Substitutions in a nanobody designed against a GCR1-like domain protein

The starting design is a nanobody (VHH) that sits with its three CDR loops and part of its framework against the target, a transcription activator GCR1-like domain-containing protein from Chaetomiaceae. All structures and binding effects described here are computed, and none has been measured.

Target sequence, which may be one domain of the protein: MTVAQQGPPQIRFPRTLRTVGDLYRLWRHGFAMMPSIDELEKRWGSRWRLRDERQLFSMRKVVIDEVVRLACARGWPEEDAVHELEKRRAEGGNLSLNALAKQLKAAQKS

Starting design: EVQLVESGGGLVQPGGSLRLSCAASDYDFSELTMGWYRQAPGKGREFVAAITPRGYPNYADSVKGRFTISRDNSKNTVYLQMNSLRAEDTAVYYCAARPVAYPDRLYWGQGTQVTVSS

In silico complex, binder last:
């Protein structure tokens, strides 16, 4: 039986993740019983993403893309960029991940 | 179809330890992410710990440093070592399995009761 012949999984994006660190862990390594986002993207592309979570996924990806951009721009390991971005989230008034993503998108336009 | 059988629950004093076991059958154990969830009376089922086929563990914040998940692939068994138990750890503990190849499939055991009381 081949695994590749089954339809895309229906996996809800976890809504309880509150920090950049927890989001990064999910993205690269998985969280709880959920596989990493990287693995899901590799196996299924966008087809595993629930339709009613397209905006949620997009906003979380903004945060991850900034981790990558910051690490590259500073010559840091990604974990250091995670810590730097988490400081901004916490010190900026304990922002939600959505609010952080909105700030990051606004900064890209300036 | 994955079959899961838990054991090792019981009554324990606060500060005590228990070790839960879960034997898996009817599936290639090396292809399963294994985990533990728990459910206290009147509450929803909550995540406790998981371990990938390659041995990468992750834990709920409430149990980090106190609980250790491990697996023995030669015995098709996952373990949860629970140390420094507290009254709030009282729950039915459920073994869970998720095939790596089918991440939307989640299988459950029957549960084992853990009671922490003075």
């Amino acid at each position: 039986m081949t695994v590749a012949q089954q339809g895309p999984p229906q996996i809800r994006f976890p809504r309880t993740l509150r920090t950049v660190g927890d989001l990064y862990r999910l993205w690269r390594h998985g969280f709880a019983m959920m596989p990493s986002i990287d693995e899901l993207e590799k196996r299924w592309g966008s087809r595993w993403r629930l339709r009613d979570e397209r905006q949620l996924f997009s906003m979380r990806k903004v945060v991850i893309d900034e981790v990558v951009r910051l690490a590259c721009a500073r010559g840091w390991p990604e974990e250091d960029a995670v810590h730097e971005l988490e400081k901004r989230r916490a010190e900026g008034g304990n922002l939600s991940l959505n609010a952080l993503a909105k700030q990051l998108k606004a900064a890209q336009k300036s | 179809e994955v079959q899961l059988v838990e054991s090792g629950g019981g009554l324990v004093q606060p500060g005590g330890s228990l070790r839960l076991s879960c034997a898996a059958s009817d599936y290639d154990f090396s292809e399963l992410t294994m985990g533990w969830y728990r459910q206290a009376p009147g509450k929803g089922r909550e995540f406790v710990a998981a371990i990938t086929p390659r041995g990468y563990p992750n834990y709920a914040d409430s149990v980090k440093g106190r609980f250790t998940i491990s697996r023995d692939n030669s015995k098709n068994t996952v373990y949860l070592q629970m140390n420094s138990l507290r009254a709030e750890d009282t729950a039915v503990y459920y073994c869970a399995a998720r095939p790596v190849a089918y991440p939307d499939r989640l299988y459950w055991g029957q549960g084992t009761q853990v009671t922490v009381s003075s």

Numbering is sequential along each chain and follows no antibody scheme. Residues belong to the binder unless identified as the target's. The interface centres on a target loop: Thr33, Tyr37 and Arg98 surround target Met33, while Phe47, Ala50 and Asn58 meet target Ala32. Asn58 and Arg98 also hydrogen-bond to this loop's backbone. Nearby, Tyr56 rests on target His29, and Lys64 lies close to the similarly charged target Arg25. In CDR3, Tyr102, Pro103 and Asp104 reach the target's N-terminal segment. Each mutant is made from and compared with the current lead, initially this design.

Tyr56Leu/Ala97Met is predicted to be harmful. It removes the aromatic ring lying against target His29 and enlarges a CDR3 residue that only grazes target Met33. The mutant has no reliable modelled placement, so lost packing and new crowding both remain possible causes.

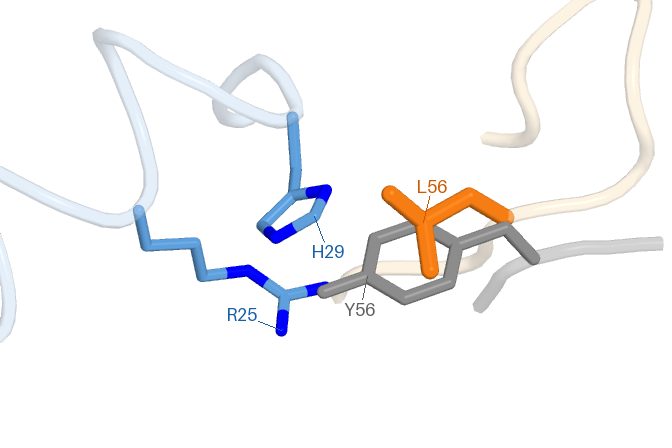
Tyr56Leu beside target Arg25 and His29, with the old side chain in gray, the new one in orange and target residues in blue. The close-ups each come from a single predicted structure, whose polar contacts are dashed; the description keeps to bonds found in a majority of the models.

The Ala50Ser/Arg98Pro mutant is expected to be a weaker binder. Serine brings a hydroxyl to a nonpolar contact with target Ala32, and proline replaces a long side chain lying against target Met33 while constraining the CDR3 backbone. Either could disturb the hold on this loop, but the new contacts are uncertain.

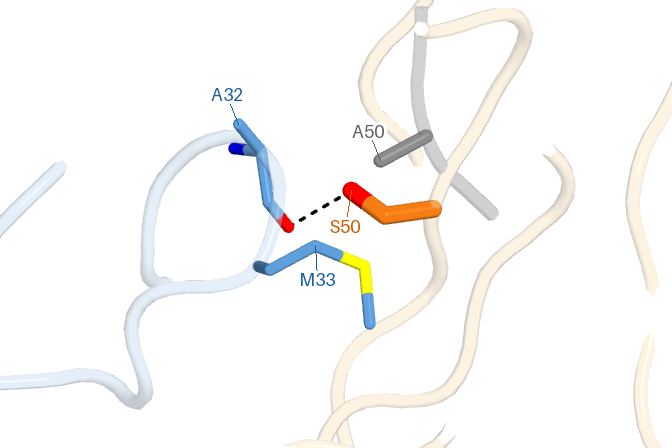
Ala50Ser with target Ala32 and Met33.

Gly35Leu/Tyr56Leu is predicted to be damaging, and its bound arrangement is unresolved. Gly35 in CDR1 lies just within reach of target Met33, so leucine may take up room that the methionine needs. The accompanying loss of the ring against target His29 could also contribute.

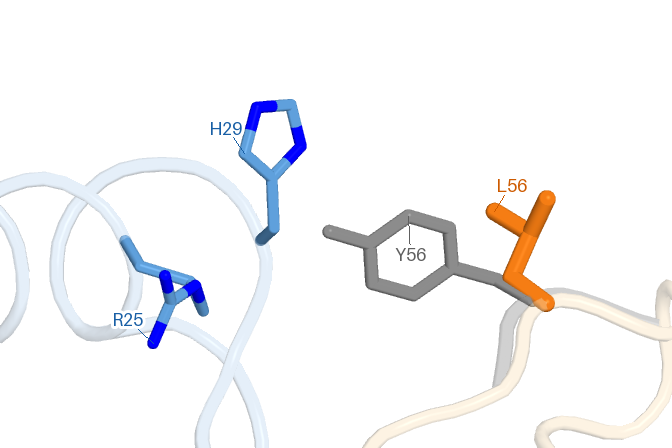
Tyr56Leu, overlaid on the earlier design's pose, with target Arg25 and His29.

Thr52Asn is predicted to be helpful and becomes the current lead. This CDR2 threonine has no persistent partner on the target, whereas asparagine forms a hydrogen bond to the backbone of target His29. Its amide reaches farther than the threonine hydroxyl, which plausibly explains the gain.

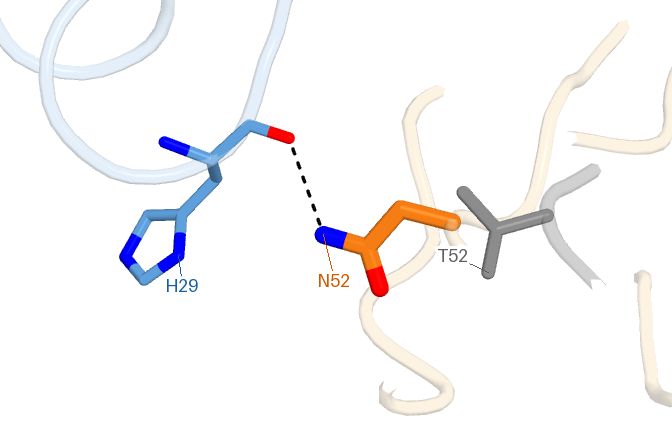
Thr52Asn next to target His29.

With Glu31Leu/Asn58Leu, the nanobody is expected to be a much weaker binder. In the current lead, Glu31 forms a salt bridge with target Arg43, and Asn58 hydrogen-bonds to the backbone of target Ala32. A leucine side chain can do neither. These losses are a likely explanation, although no dependable complex emerges to confirm it.

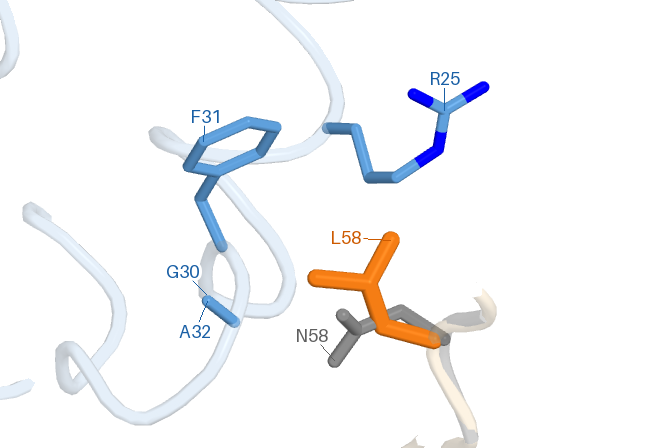
Asn58Leu, superimposed on the earlier design's pose, with target Arg25, Gly30, Phe31 and Ala32.

Gly35Glu/Ala50Tyr is predicted to be severely damaging. Two very small residues, facing target Met33 and Ala32 respectively, give way to a charged side chain and a bulky ring. The mutant cannot be placed with confidence, perhaps because the target loop no longer fits against this face.

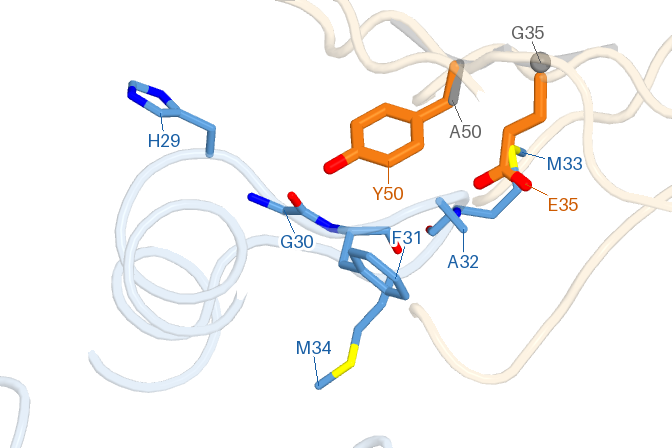
Gly35Glu and Ala50Tyr, overlaid on the earlier design's pose, with target His29 through Met34.

Asn58His/Val100Phe is predicted to be advantageous, and both substitutions are carried forward. Histidine keeps the hydrogen bond to the backbone of target Ala32 and adds packing against target Arg25, Phe31 and Ala32. Phenylalanine retains valine's contacts with target Glu39 and Arg43 and extends to target Pro35 and Leu40.

Elsewhere, Arg54 gains a salt bridge with target Glu39, the Pro57 backbone bonds to target Arg25, and Arg98 reaches target Pro35, while Asp104 leaves target Pro9. The two rings appear to fill out the interface, but their separate contributions are unknown.

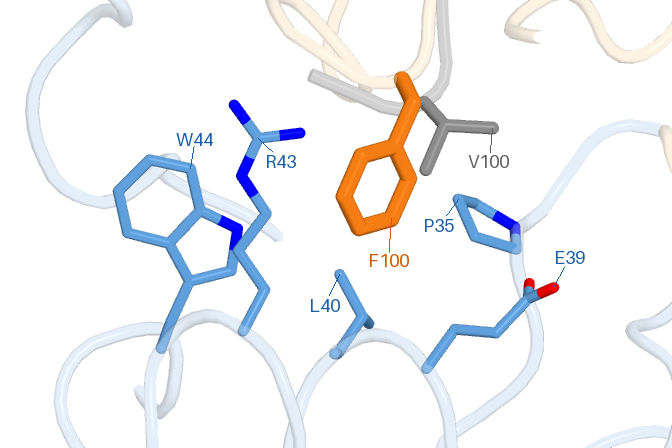
Val100Phe among target Pro35, Glu39, Leu40, Arg43 and Trp44.

A much weaker binder is expected from Gly35Met/Leu106Arg. Both positions border target Met33, which Leu106 lies against and Gly35 only brushes. Added bulk and a positive charge may each suit this hydrophobic spot poorly, though the mutant's geometry is too uncertain to show how.

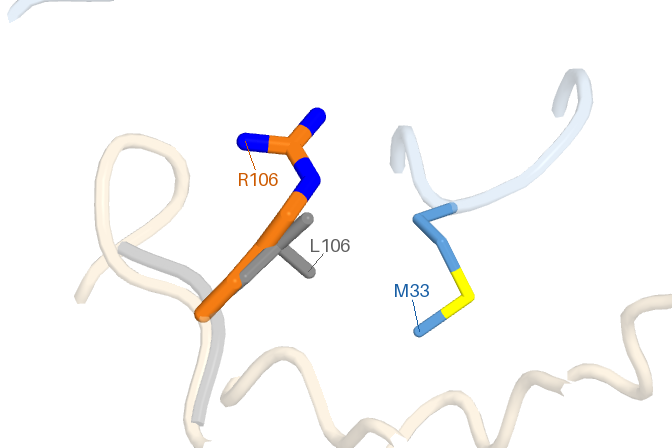
Leu106Arg, laid over the earlier design's pose, with target Met33.

His58Asp is predicted to be harmful. Aspartate keeps the bond to the backbone of target Ala32 and even forms a salt bridge with target Arg25, but gives up the ring's packing on target Arg25, Phe31 and Ala32. Asp104 regains target Pro9, while Arg54 loses its salt bridge, Pro57 its hydrogen bond and Phe100 its contact with target Pro35. A complementary charge at position 58 seems insufficient to repay these losses.

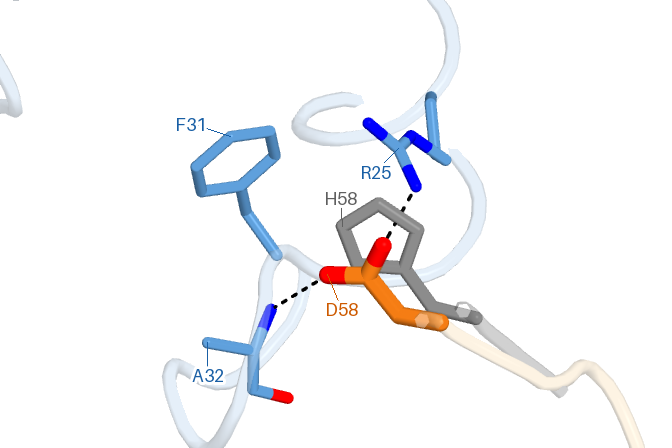
His58Asp with target Arg25, Phe31 and Ala32.

Pro103Thr is predicted to be tolerated, with no clear gain, so the current lead keeps proline. The proline ring lies against target Pro9, Ile11 and Pro35, whereas threonine makes no lasting contact. The contacts do not explain why this costs so little.

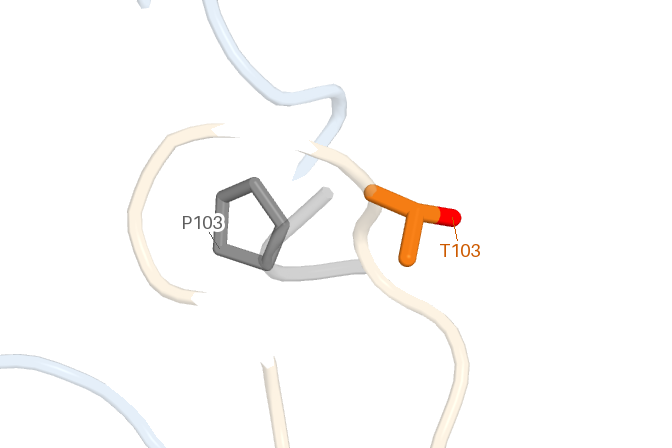
Pro103Thr, with the old binder laid onto the new pose and no target residue near enough to draw.

The Arg54Ile/Ala96Glu pair is predicted to be very harmful, leaving no trustworthy binding geometry. Arg54 bonds to the backbone of target Arg28 and pairs with target Glu39, roles that an isoleucine side chain cannot fill. Glutamate meanwhile puts a charge where alanine skims target Met33. Either change could be responsible.

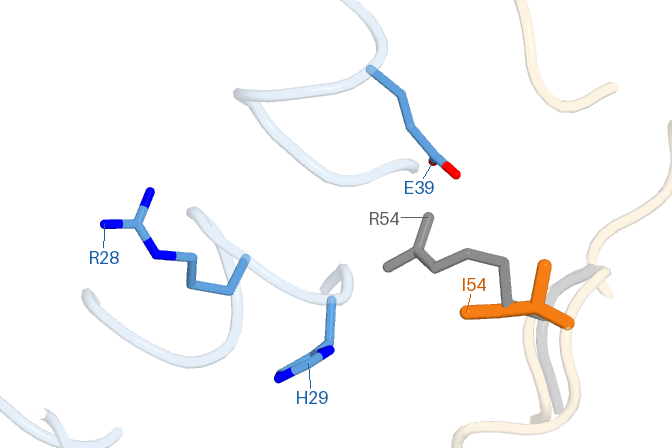
Arg54Ile, overlaid on the earlier design's pose, with target Arg28, His29 and Glu39.

Thr33Gly/Arg98Ser is expected to be a far weaker binder. Both original side chains press against target Met33, and Arg98 also bonds to its backbone and touches target Pro35. Shortening both probably strips away much of the methionine's enclosure, although the resulting complex is poorly defined.

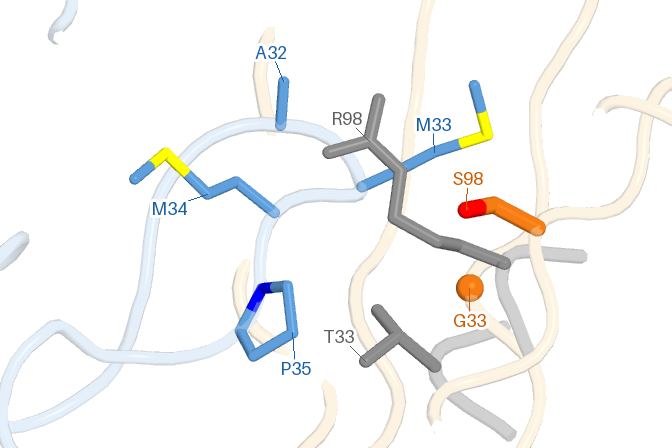
Thr33Gly and Arg98Ser with target Ala32, Met33, Met34 and Pro35.

Tyr102Phe is predicted to be harmless but brings no clear advantage and is not retained. The ring still meets target Gln6 and now touches target Val3, while Phe100 and Pro103 gain contact with target Trp44. The tyrosine hydroxyl therefore appears dispensable.

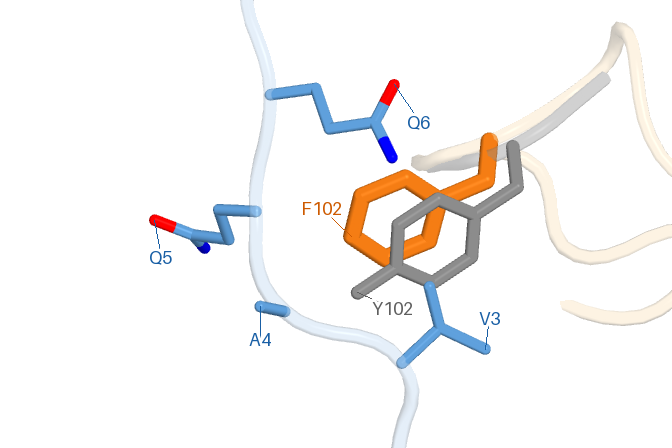
Tyr102Phe alongside target Val3, Ala4, Gln5 and Gln6.

For Tyr56Leu/Arg98Ser, the predicted effect is damaging. Leucine maintains contact with target His29, but serine scarcely reaches target Met33, losing arginine's hydrogen bond there and its contact with target Pro35. The bonds from Arg54 to target Arg28 and from Pro57 to target Arg25 also disappear, and Lys64 approaches that same Arg25. The contacts point toward position 98 without excluding a cost at position 56.

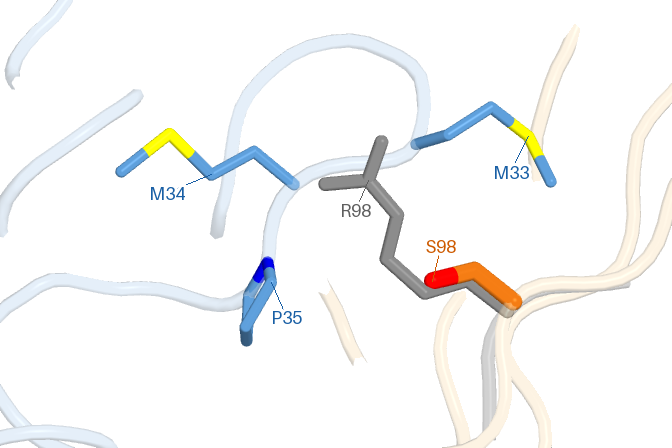
Arg98Ser beside target Met33, Met34 and Pro35.

Tyr27Arg/Arg98Pro is predicted to be highly damaging, with no well-defined docking arrangement. Tyr27 has no regular target contact, so the loss of Arg98 from target Met33 and Pro35 is the more direct explanation. An effect of Arg27 on the shape of CDR1 remains possible.

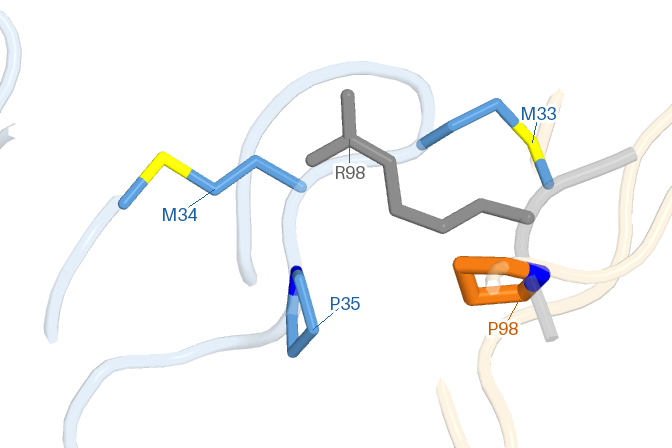
Arg98Pro with target Met33, Met34 and Pro35.

Arg98Lys is predicted to be tolerated, about level with the current lead, which stays unchanged. Lysine still lies against target Met33 but lacks the backbone hydrogen bond and the contact with target Pro35. This suggests that a long side chain covering the methionine, perhaps aided by its positive charge, matters more than that bond.

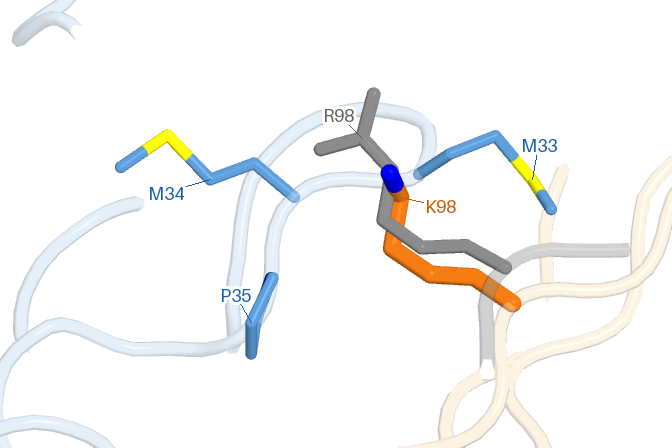
Arg98Lys near target Met33, Met34 and Pro35.

The Pro57Glu/Leu106Glu mutant is expected to be a stronger binder and becomes the current lead. Glu57 has no stable contact to replace proline's backbone bond to target Arg25, and Glu106 only grazes target Met33, where leucine packed. Ala101 gains contact with target Arg43 as Phe100 loses it, Arg54 releases target Arg28, and Arg98 leaves target Pro35. Arg54 and Lys64 also come near like charges, target Lys42 and Arg25 respectively.

These contacts do not account for the improvement. Extra negative charge might suit a target rich in arginine, but that is conjecture, and neither substitution is tested alone.

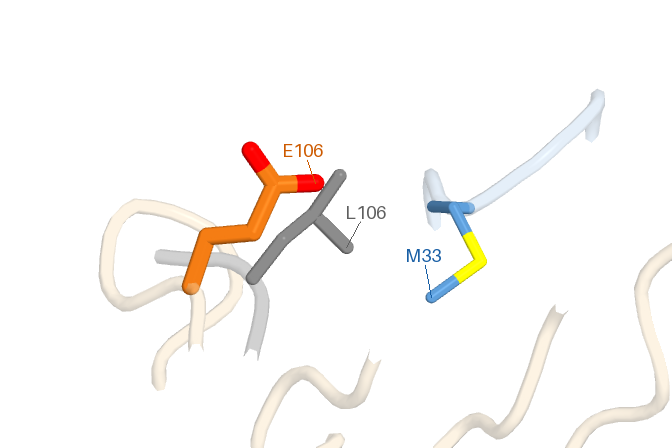
Leu106Glu beside target Met33.

The best design overall carries Thr52Asn/Pro57Glu/Asn58His/Val100Phe/Leu106Glu. Its interface is modelled with confidence, and it is expected to be a much stronger binder than the starting design.

Final design: EVQLVESGGGLVQPGGSLRLSCAASDYDFSELTMGWYRQAPGKGREFVAAINPRGYEHYADSVKGRFTISRDNSKNTVYLQMNSLRAEDTAVYYCAARPFAYPDREYWGQGTQVTVSS

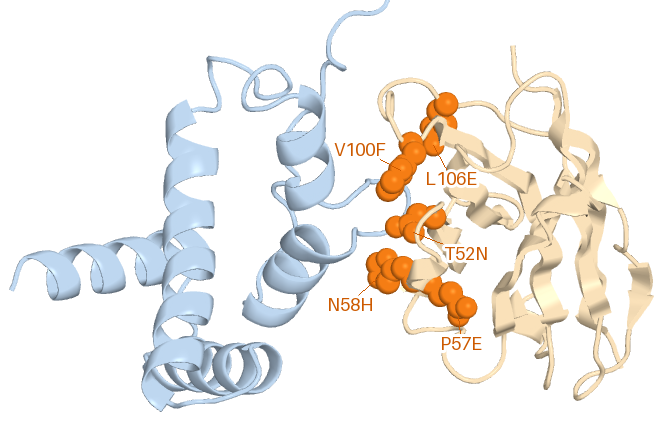
The whole final complex, with the target in pale blue, the binder in pale orange and side chains that differ from the start as orange spheres.

The predictions favor a binder that cradles target Ala32 and Met33, using Thr33, Tyr37, Phe47 and a long side chain, arginine or lysine, at position 98. Small residues at positions 35 and 50 appear to leave the necessary room. In CDR2, they favor asparagine at 52 to reach the backbone of target His29, and histidine at 58 to combine ring packing with a backbone hydrogen bond, alongside Arg54 paired with target Glu39. Phenylalanine at 100, against target Pro35 and Glu39, and glutamates at 57 and 106 are supported only as parts of double substitutions. Positions 102 and 103 accept phenylalanine and threonine respectively.

The predictions disfavor trading the ring at position 58 for aspartate. On the evidence of paired substitutions, they also argue against enlarging positions 35, 50, 96 or 97, placing serine or proline at 98, and introducing leucine at 56 or arginine at 106. The same caution applies to removing the side chain at 33 or replacing the polar residues at 31, 54 and 58 with aliphatic ones.